Redesigning a minibinder against a Flavobacterium sorting-domain protein

The target was a T9SS type A sorting domain-containing protein from Flavobacterium psychrophilum, possibly just one domain of the full protein. The site lay in its C-terminal half, mostly on strands and their neighboring loops.

Target sequence: VTIPNSVTSIGDYAFNSCPSLTTINCYTTTPLVINPNVFGDTNQSACTLNVPAGTEAVYQATEIWQDFSPITGGFLSSNSFAIESALKIYPNPVSEILNIALQEGLQLQKVNFYNTLGQLIKTTNHLETNVSSFAKGNYFVEVITNQGKATKTIIIQ

Starting binder, 63 residues: QSKRKRKKYVVVRKKGERLGRERMDNPNPSEEEIKKVEDKDREILKDIVPEKDMEFDFEYEEQ

Predicted starting complex, target first:
Amino acid sequence: VTIPNSVTSIGDYAFNSCPSLTTINCYTTTPLVINPNVFGDTNQSACTLNVPAGTEAVYQATEIWQDFSPITGGFLSSNSFAIESALKIYPNPVSEILNIALQEGLQLQKVNFYNTLGQLIKTTNHLETNVSSFAKGNYFVEVITNQGKATKTIIIQ
Amino acid sequence: QSKRKRKKYVVVRKKGERLGRERMDNPNPSEEEIKKVEDKDREILKDIVPEKDMEFDFEYEEQ
Repeated sequence: VTIPNSVTSIGDYAFNSCPSLTTINCYTTTPLVINPNVFGDTNQSACTLNVPAGTEAVYQATEIWQDFSPITGGFLSSNSFAIESALKIYPNPVSEILNIALQEGLQLQKVNFYNTLGQLIKTTNHLETNVSSFAKGNYFVEVITNQGKATKTIIIQ
Repeated sequence: QSKRKRKKYVVVRKKGERLGRERMDNPNPSEEEIKKVEDKDREILKDIVPEKDMEFDFEYEEQ
């Protein structure tokens, strides 16, 4: 089950009678205020709550949410600034091998290369890309992960 | 002579796992050329990989 960061409220009994629920991925950076009946008949002590990195202590200190075990901070927030600081694209300038390094917890989904006209010229799902065949110039590199995306400019020479 | 015909890459690893590689312009680089690339990559990656886990190595490809 996934609760996106756009959710502002959770209705009473929304997850009531979900005894097979073993994992919740909650992307909200502040614990929503909820009634105890939201997770009624759910075994929270056997259900993992995954939350944004740095929010574990707040969730552990919040009524109802604190009853989940374990509470893990495996997600980066959906803030694109946070994603940009969590990945590096190097070297820049690059002539042959472009590398993408991700902080632990991010999983690569897709890498898109755009020229300065915004035309998509290559898509890959690998952390290393041989760019030696690309025309020299500036490119936008869009890196899409399980927790958000970032776009950076590179110079191929 | 065989060294001049190989591509040389500086490889960065985290606890043995390869994170990336970078081709050296000079296939027979000096120690200073190698250190320059390694120091640059160390600075780039300092917020991604703990320095204690970061290792550098080499790979070669025949041309």

At the center of the site were the target's Lys88, Tyr90 and Pro91. To one side lay a patch formed by Ala86, Leu87, Ala101, Leu102 and Gln103, and to the other lay Ile97, Asn99 and the acidic Glu96 and Glu128. The binder met this surface with two strands and a helix.

Every structure and binding outcome here came from prediction, and nothing was measured. In each round, a script made changes to the best design so far, which we will call the reference. Changes always refer to binder residues.

1. We began with K7N+R18D. The binder's Lys7, on the first strand, only grazed the target's Glu96, while Arg18, on the second, formed a salt bridge with Glu128. Upon these changes, the complex was predicted to form less readily. Neither new residue kept a lasting contact, and the binder also lost Arg21's bridge to Glu128 and Asp47's backbone hydrogen bond to Gln103. Putting an acid near Glu128 plausibly introduced repulsion, so the starting design remained the reference.

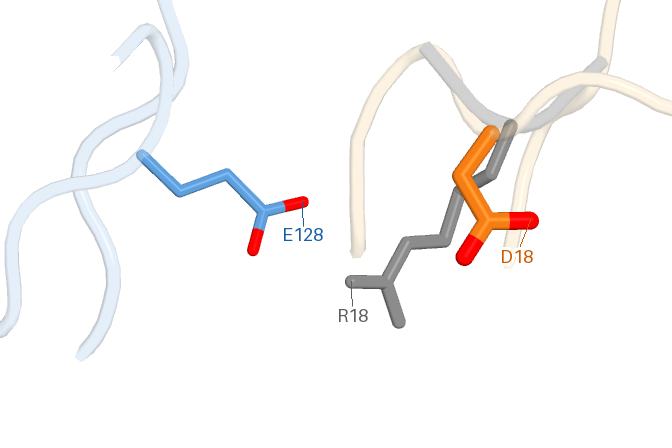
R18D beside the target's Glu128, with the old side chain gray, the new one orange and target residues blue, as in all the close-ups. These views use one predicted model apiece and draw its polar contacts as dashes; the text counts only contacts that most of the models share.

2. Next came G20Q+L45H. Gly20, on the binder's second strand, lay lightly against the target's Tyr90, Asn99 and Glu128, and Leu45, on the helix, rested on Tyr90. If tested, this variant was expected to come out far behind the reference. The prediction could not place it reliably on the target. Glutamine may have crowded a space suited to glycine, or histidine may have been too polar to replace leucine.

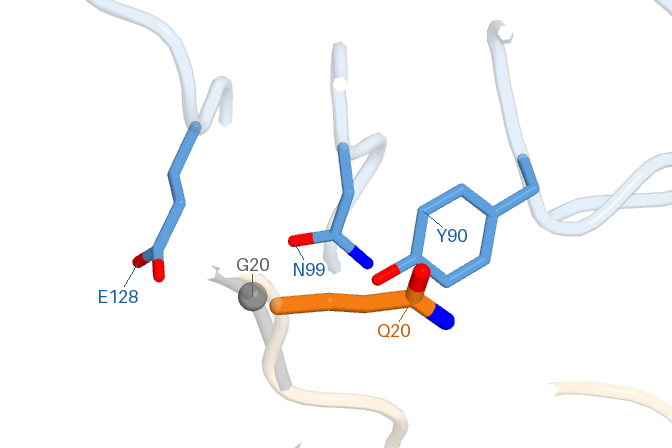
G20Q overlaid on the reference pose, with the target's Tyr90, Asn99 and Glu128.

3. In V12I+D47E, the binder's first-strand Val12 had just brushed the target's Tyr90, and helical Asp47 had made a backbone hydrogen bond with Gln103. The computed result was essentially unaltered binding. Ile12 now leaned on Tyr90, and the longer Glu47 lay against Lys88 and formed a salt bridge with it. These contacts may only have offset the hydrogen bond they replaced, and neither change was kept.

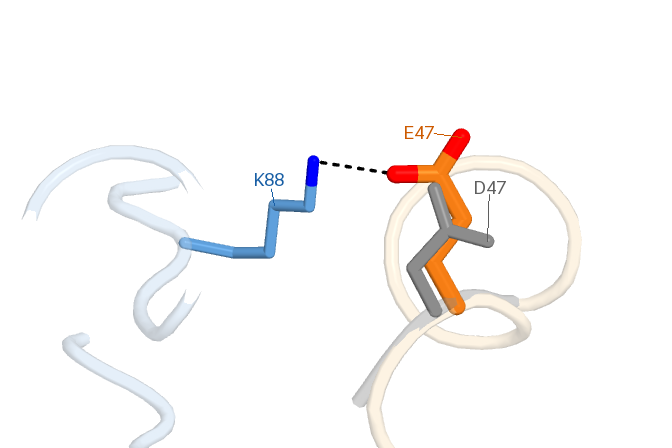
D47E beside the target's Lys88.

4. K7Y+D41V replaced the binder's Lys7, at the fringe of the target's Glu96, and its helical Asp41, which lay against Tyr90. With the reference as the baseline, the pair lowered predicted affinity. Neither new side chain stayed in contact. Further along the helix, Leu45 and Asp47 picked up the target's Lys88, but Asp47 let go of Gln103 and Ile48 of Leu102. Valine, a poor helix former, may have unsettled this stretch.

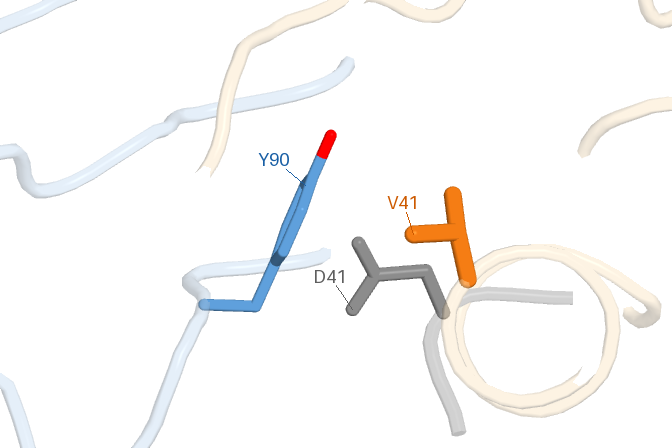
D41V beside the target's Tyr90.

5. Y9I+G20Q+R23M altered both binder strands. Tyr9 had touched the target's Glu96 and hydrogen-bonded to it, Arg23 had held the same residue through a salt bridge, and Gly20 had sat near Tyr90, Asn99 and Glu128. In our computational screen, the trio was predicted to weaken binding severely. No trustworthy complex emerged. Two polar partners of Glu96 vanished together, though glutamine at 20, shared with round 2, was also a suspect.

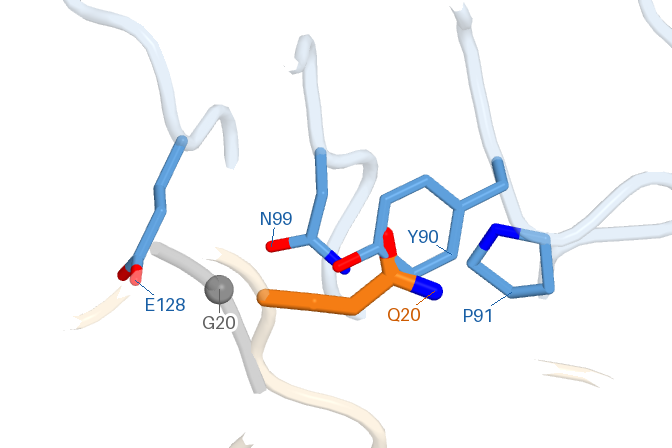
G20Q overlaid on the reference pose, with the target's Tyr90, Pro91, Asn99 and Glu128.

6. We then logged K7G+I44W, where Lys7 had skimmed the target's Glu96 and helical Ile44 had covered Lys88 and Tyr90. Predicted affinity was roughly maintained. Trp44 covered the same two residues, and Gly7 had no persistent partner. The binder's Arg21 gained Ile97 and its Leu45 gained Lys88, while Asp47 lost its bond to Gln103. Position 44 apparently had room for a large ring but drew no clear benefit from it, and the reference stood.

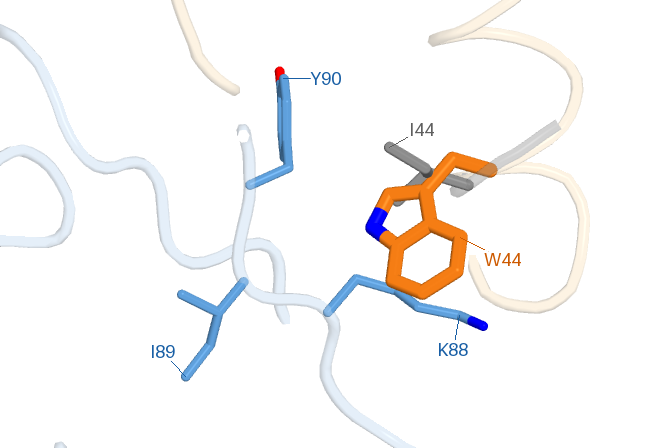
I44W with the target's Lys88, Ile89 and Tyr90.

7. R23P+I48L changed the binder's Arg23, salt-bridged to the target's Glu96, and its helical Ile48, which nestled among Ala86, Leu87, Lys88, Ala101, Leu102 and Gln103. Upon these changes, the modelled complex formed more readily, and this design became the reference. Pro23 lay against Glu96 and Ile97, and Arg21 also reached Ile97. Leu48 kept all of isoleucine's neighbors except Leu102, while Asp41 lost Tyr90 and Asp47 lost its bond to Gln103. Proline may have stiffened the strand, or leucine may have suited the helix better; the round could not separate the two.

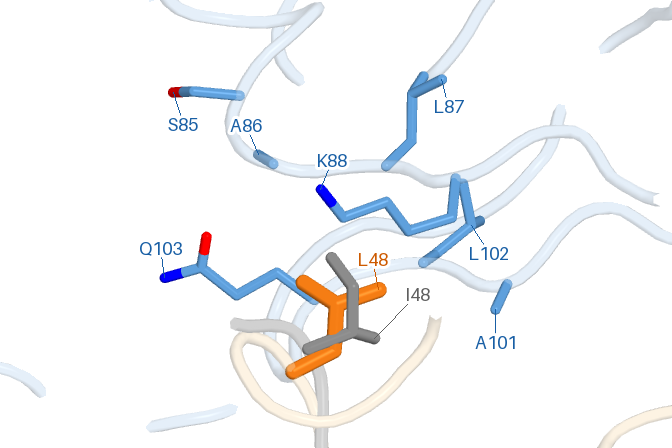
I48L among the target's Ala86, Leu87, Lys88, Ala101, Leu102 and Gln103.

8. Then came Y9W+R21K+K40R. The binder's Tyr9 had hydrogen-bonded to the target's Glu96, and helical Lys40 had only approached Pro91. Arg21, on the second strand, had combined contact with Ile97, a backbone hydrogen bond to Asn99 and a salt bridge to Glu128. If tested, the variant was expected to finish behind the reference. Trp9 touched Glu96 and Ile97 without the hydrogen bond, Arg40 stayed marginal, and Asp41 regained Tyr90. Lys21 kept Ile97 and Asn99 but missed Glu128, suggesting that arginine's reach mattered as well as its charge.

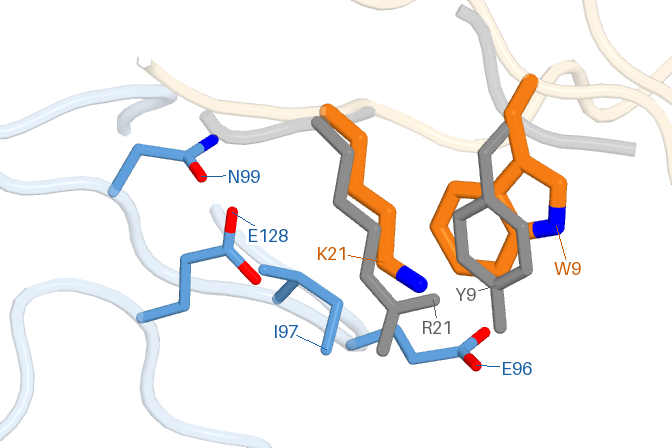
R21K and Y9W with the target's Glu96, Ile97, Asn99 and Glu128.

9. P23Y+I44V+L48N took away the binder's Pro23, against the target's Glu96 and Ile97, its Ile44, over Lys88 and Tyr90, and its Leu48, in the patch around Ala86 and Ala101. The computation gave much weaker binding. Tyr23 and Val44 retained their predecessors' partners, and Asn48 hydrogen-bonded to the backbone of Ala86 and Ala101, while Tyr9 lost its bond to Glu96. The new bonds probably could not repay the loss of leucine's hydrophobic surface, although the other changes may have contributed.

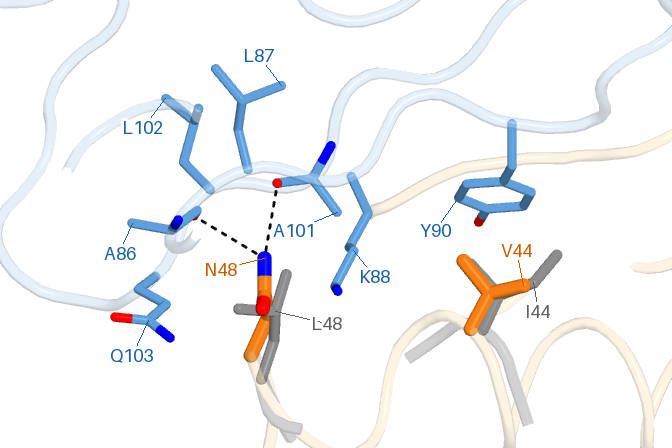
L48N and I44V with the target's Ala86, Lys88, Tyr90, Ala101 and Gln103.

10. In R18K+I44A, the binder's Arg18 had been paired with the target's Glu128, and Ile44 had spanned Lys88 and Tyr90. Against the reference baseline, these changes raised predicted affinity, and both were carried forward. Lys18 had no stable partner, and Ala44 touched only Tyr90. Asp41 returned to Tyr90, but the Tyr9 bond to Glu96, the Lys14 bridge to Glu104 and the Arg21 contact with Ile97 all disappeared. The contacts did not explain the gain, though alanine might have stabilized the helix or let it settle closer.

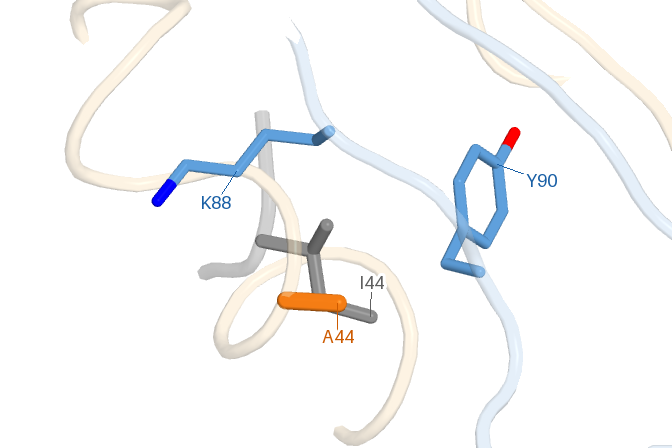
I44A with the target's Lys88 and Tyr90.

11. R21F+K40H+A44L replaced the binder's Arg21, attached to the target's Asn99 and Glu128, its Lys40, at the edge of Pro91, and its Ala44, against Tyr90. Our screen predicted a large weakening of binding. No dependable arrangement was found. Since position 44 had accepted isoleucine and tryptophan earlier, the likelier cause was phenylalanine's inability to pair with Glu128.

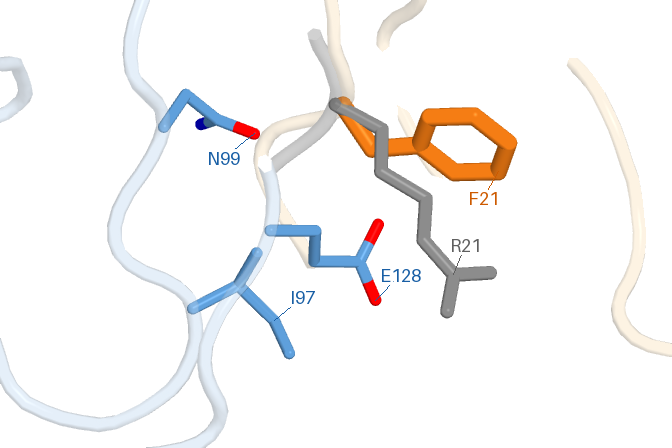
R21F overlaid on the reference pose, with the target's Ile97, Asn99 and Glu128.

12. We logged R21A+P23E next, both on the binder's second strand. Arg21 had engaged the target's Asn99 and Glu128, and Pro23 had lain on Glu96 and Ile97. Predicted affinity worsened sharply, and the binder's placement became uncertain. Removing a positive charge and adding a negative one probably made the strand a poor match for a surface bearing two glutamates.

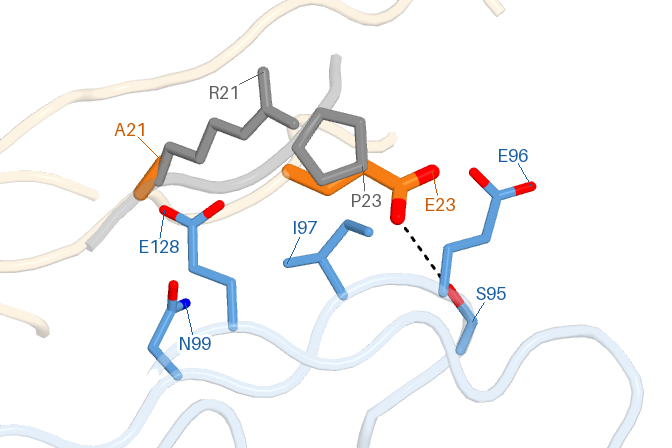
R21A and P23E with the target's Glu96, Ile97, Asn99 and Glu128.

13. E22D+L48S shortened two binder side chains. Glu22, on the second strand, had rested on the target's Pro91, and Leu48 had contacted Ala86, Lys88, Ala101 and Gln103. Upon these changes, the complex was predicted to form far less readily. With no credible structure to inspect, we could only infer that serine left the hydrophobic patch uncovered and that aspartate might fall short of Pro91.

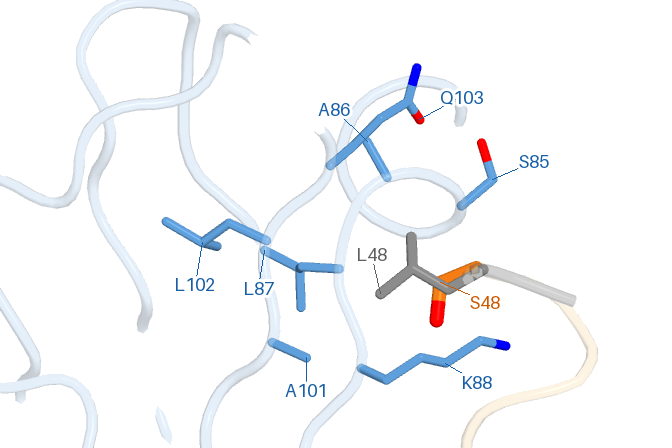
L48S overlaid on the reference pose, with the target's Ala86, Lys88, Ala101 and Gln103.

14. For K7H+E22I, the binder's Lys7 by now had a salt bridge to the target's Glu96, and Glu22 still lay on Pro91. If tested, this design was expected to trail the reference by a wide margin. His7 scarcely reached Glu96, although Tyr9 recovered its hydrogen bond there, and Ile22 contacted Tyr90 in place of Pro91. The lost bridge may have mattered, or branched isoleucine may have fitted badly where a longer, flexible chain had been.

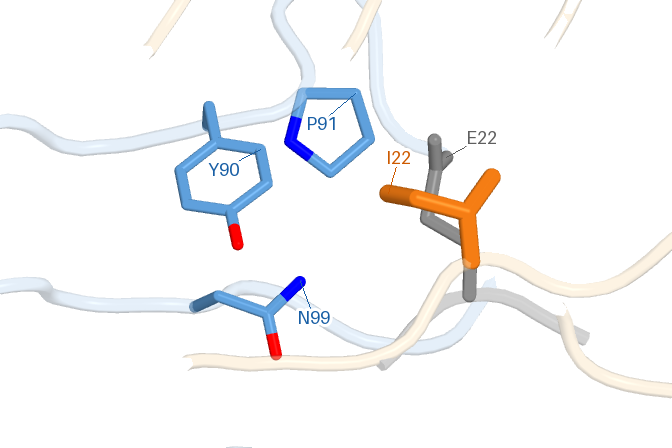
E22I with the target's Tyr90, Pro91 and Asn99.

15. P23K+L45F replaced the binder's Pro23, beside the target's Glu96 and Ile97, and its Leu45, on Lys88 and Tyr90. Computed binding was far weaker. Yet Lys23 bridged to Glu96, Phe45 added Ala101, Tyr9 bonded to Glu96, and Gly20 and Arg21 made backbone hydrogen bonds with Tyr90. Meanwhile Ala44 lost Tyr90, and both Asp47 and Leu48 lost Lys88. The bulky ring may have pushed the helix out of position, at a cost the new contacts could not cover.

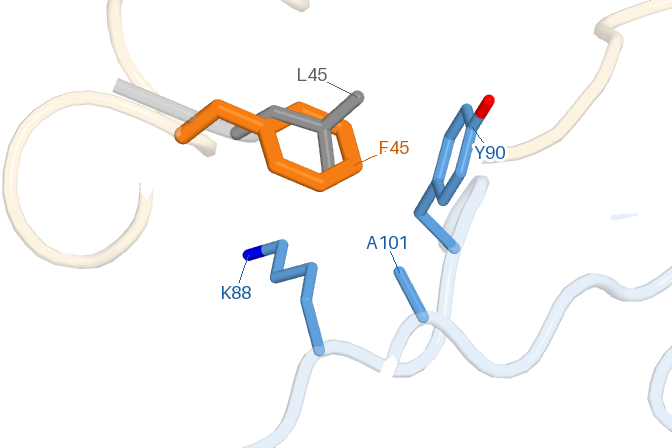
L45F with the target's Lys88, Tyr90 and Ala101.

16. E22K+L45T changed the binder's Glu22, against the target's Pro91, and its Leu45, against Lys88 and Tyr90. Relative to the reference, the pair greatly lowered predicted affinity, leaving no convincing binding geometry. Threonine is smaller, more polar and less at home in a helix than leucine, so it probably covered Tyr90 poorly. The effect of reversing the charge at 22 could not be judged separately.

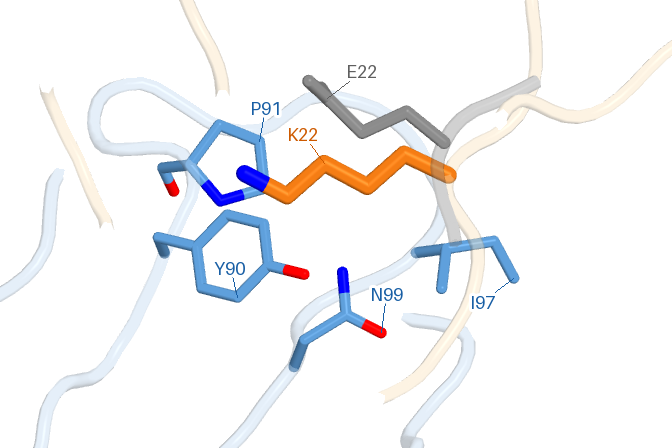
E22K overlaid on the reference pose, with the target's Tyr90, Pro91, Ile97 and Asn99.

17. V12A+E22M+D41H involved three binder residues near the center of the site. Val12 had brushed the target's Tyr90, Glu22 had lain on Pro91, and Asp41 had leaned on Tyr90. In our screen, these changes were predicted to strengthen binding, and all three entered the reference. Met22 spanned Tyr90 and Pro91, His41 both touched and hydrogen-bonded to Tyr90, and Ala12 remained peripheral. Tyr9 regained Glu96 and Lys18 bridged to Glu128, while Pro23 slipped off Ile97. A snugger enclosure of Tyr90 was a plausible reason, though no single change could take the credit.

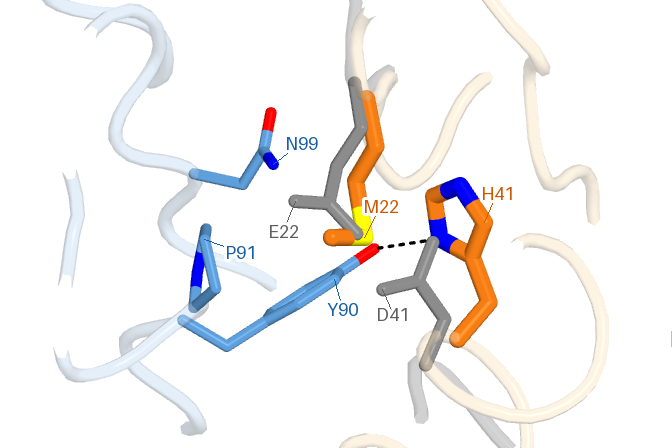
E22M and D41H with the target's Tyr90, Pro91 and Asn99.

18. We logged R21E+L45S+L48V. The binder's Arg21 had held the target's Asn99 and Glu128, Leu45 had covered Lys88 and Tyr90, and Leu48 had filled the patch around Ala86 and Ala101. Predicted affinity worsened greatly, and the model settled on no reliable complex. Glutamate presumably repelled Glu128, while the two smaller side chains stripped hydrophobic surface from the helix.

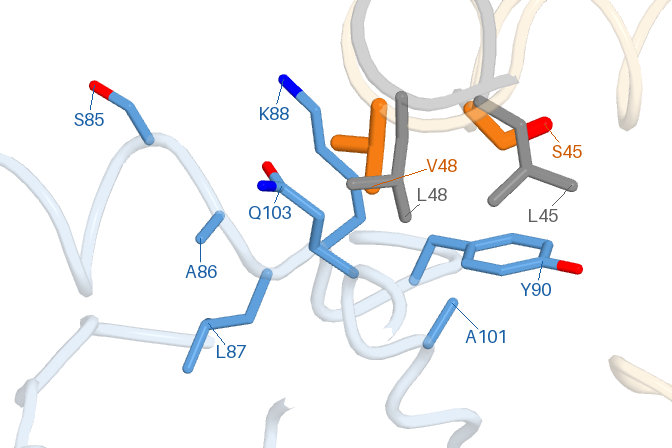
L48V and L45S overlaid on the reference pose, with the target's Ala86, Lys88, Tyr90 and Ala101.

19. In L19K+A44T+L45Y, the binder's second-strand Leu19 had made glancing contact with the target's Tyr90, Asn99, Ile100 and Ala101. Ala44 had touched Tyr90, and Leu45 both Lys88 and Tyr90. Upon these changes, the modelled complex formed much less readily. Lys19 stayed marginal, and Thr44 added contact and a backbone hydrogen bond with Lys88. Tyr45 kept Tyr90 but traded Lys88 for Ala101. As with phenylalanine, an aromatic ring may have been too bulky here.

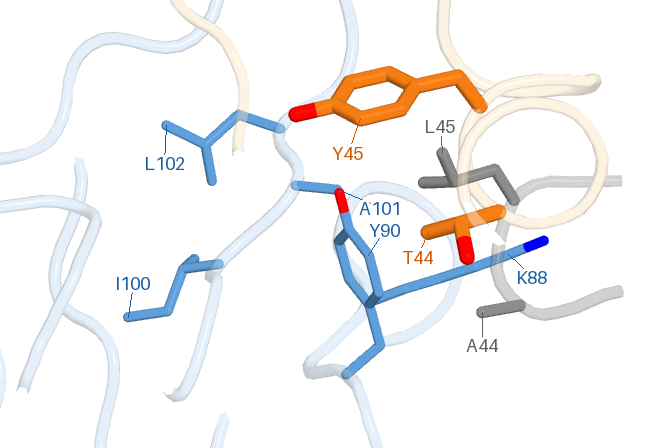
L45Y and A44T with the target's Lys88, Tyr90 and Ala101.

The best design overall came from round 17 and carried V12A+R18K+E22M+R23P+D41H+I44A+I48L. It was predicted to bind far better than the starting design, and its interface was modelled with confidence.

Final binder: QSKRKRKKYVVARKKGEKLGRMPMDNPNPSEEEIKKVEDKHREALKDLVPEKDMEFDFEYEEQ

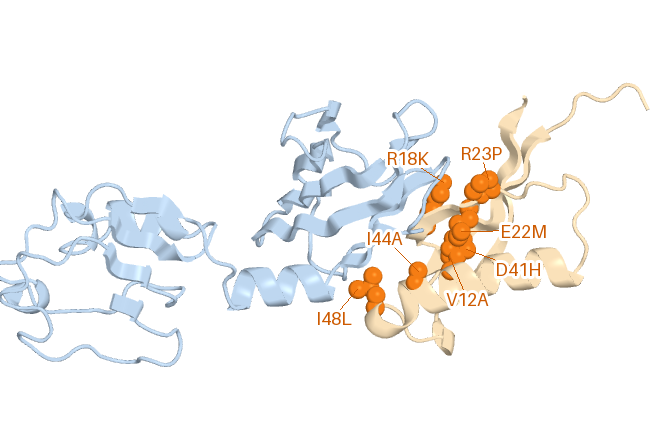
The whole final complex, with the target pale blue, the binder pale orange and the side chains that differ from the start shown as orange spheres.

So what did this target want? Because changes always came in groups, these preferences remained inferences. The predictions favored a mostly hydrophobic grip on the target's Tyr90, supplied by the binder's Met22, Ala44 and Leu45, with His41 adding a hydrogen bond and Met22 extending to Pro91. They favored leucine at 48 for the patch around Ala86 and Ala101, with an acid at 47 facing Lys88. Position 44 was more forgiving of size.

On the strands, they favored complementing the target's acids. The binder's Arg21 paired with Glu128 and made a backbone hydrogen bond with Asn99, Lys18 also reached Glu128, and Lys7, Tyr9 and Pro23 gathered around Glu96.

The predictions argued against replacing Arg21, even with lysine, against acids at 18, 21 or 23, and against glutamine in place of Gly20. They also disfavored aromatic or polar residues at 45, smaller or polar ones at 48, and aspartate, isoleucine or lysine at 22. Extra hydrogen bonds were not enough in designs that disturbed the two leucines.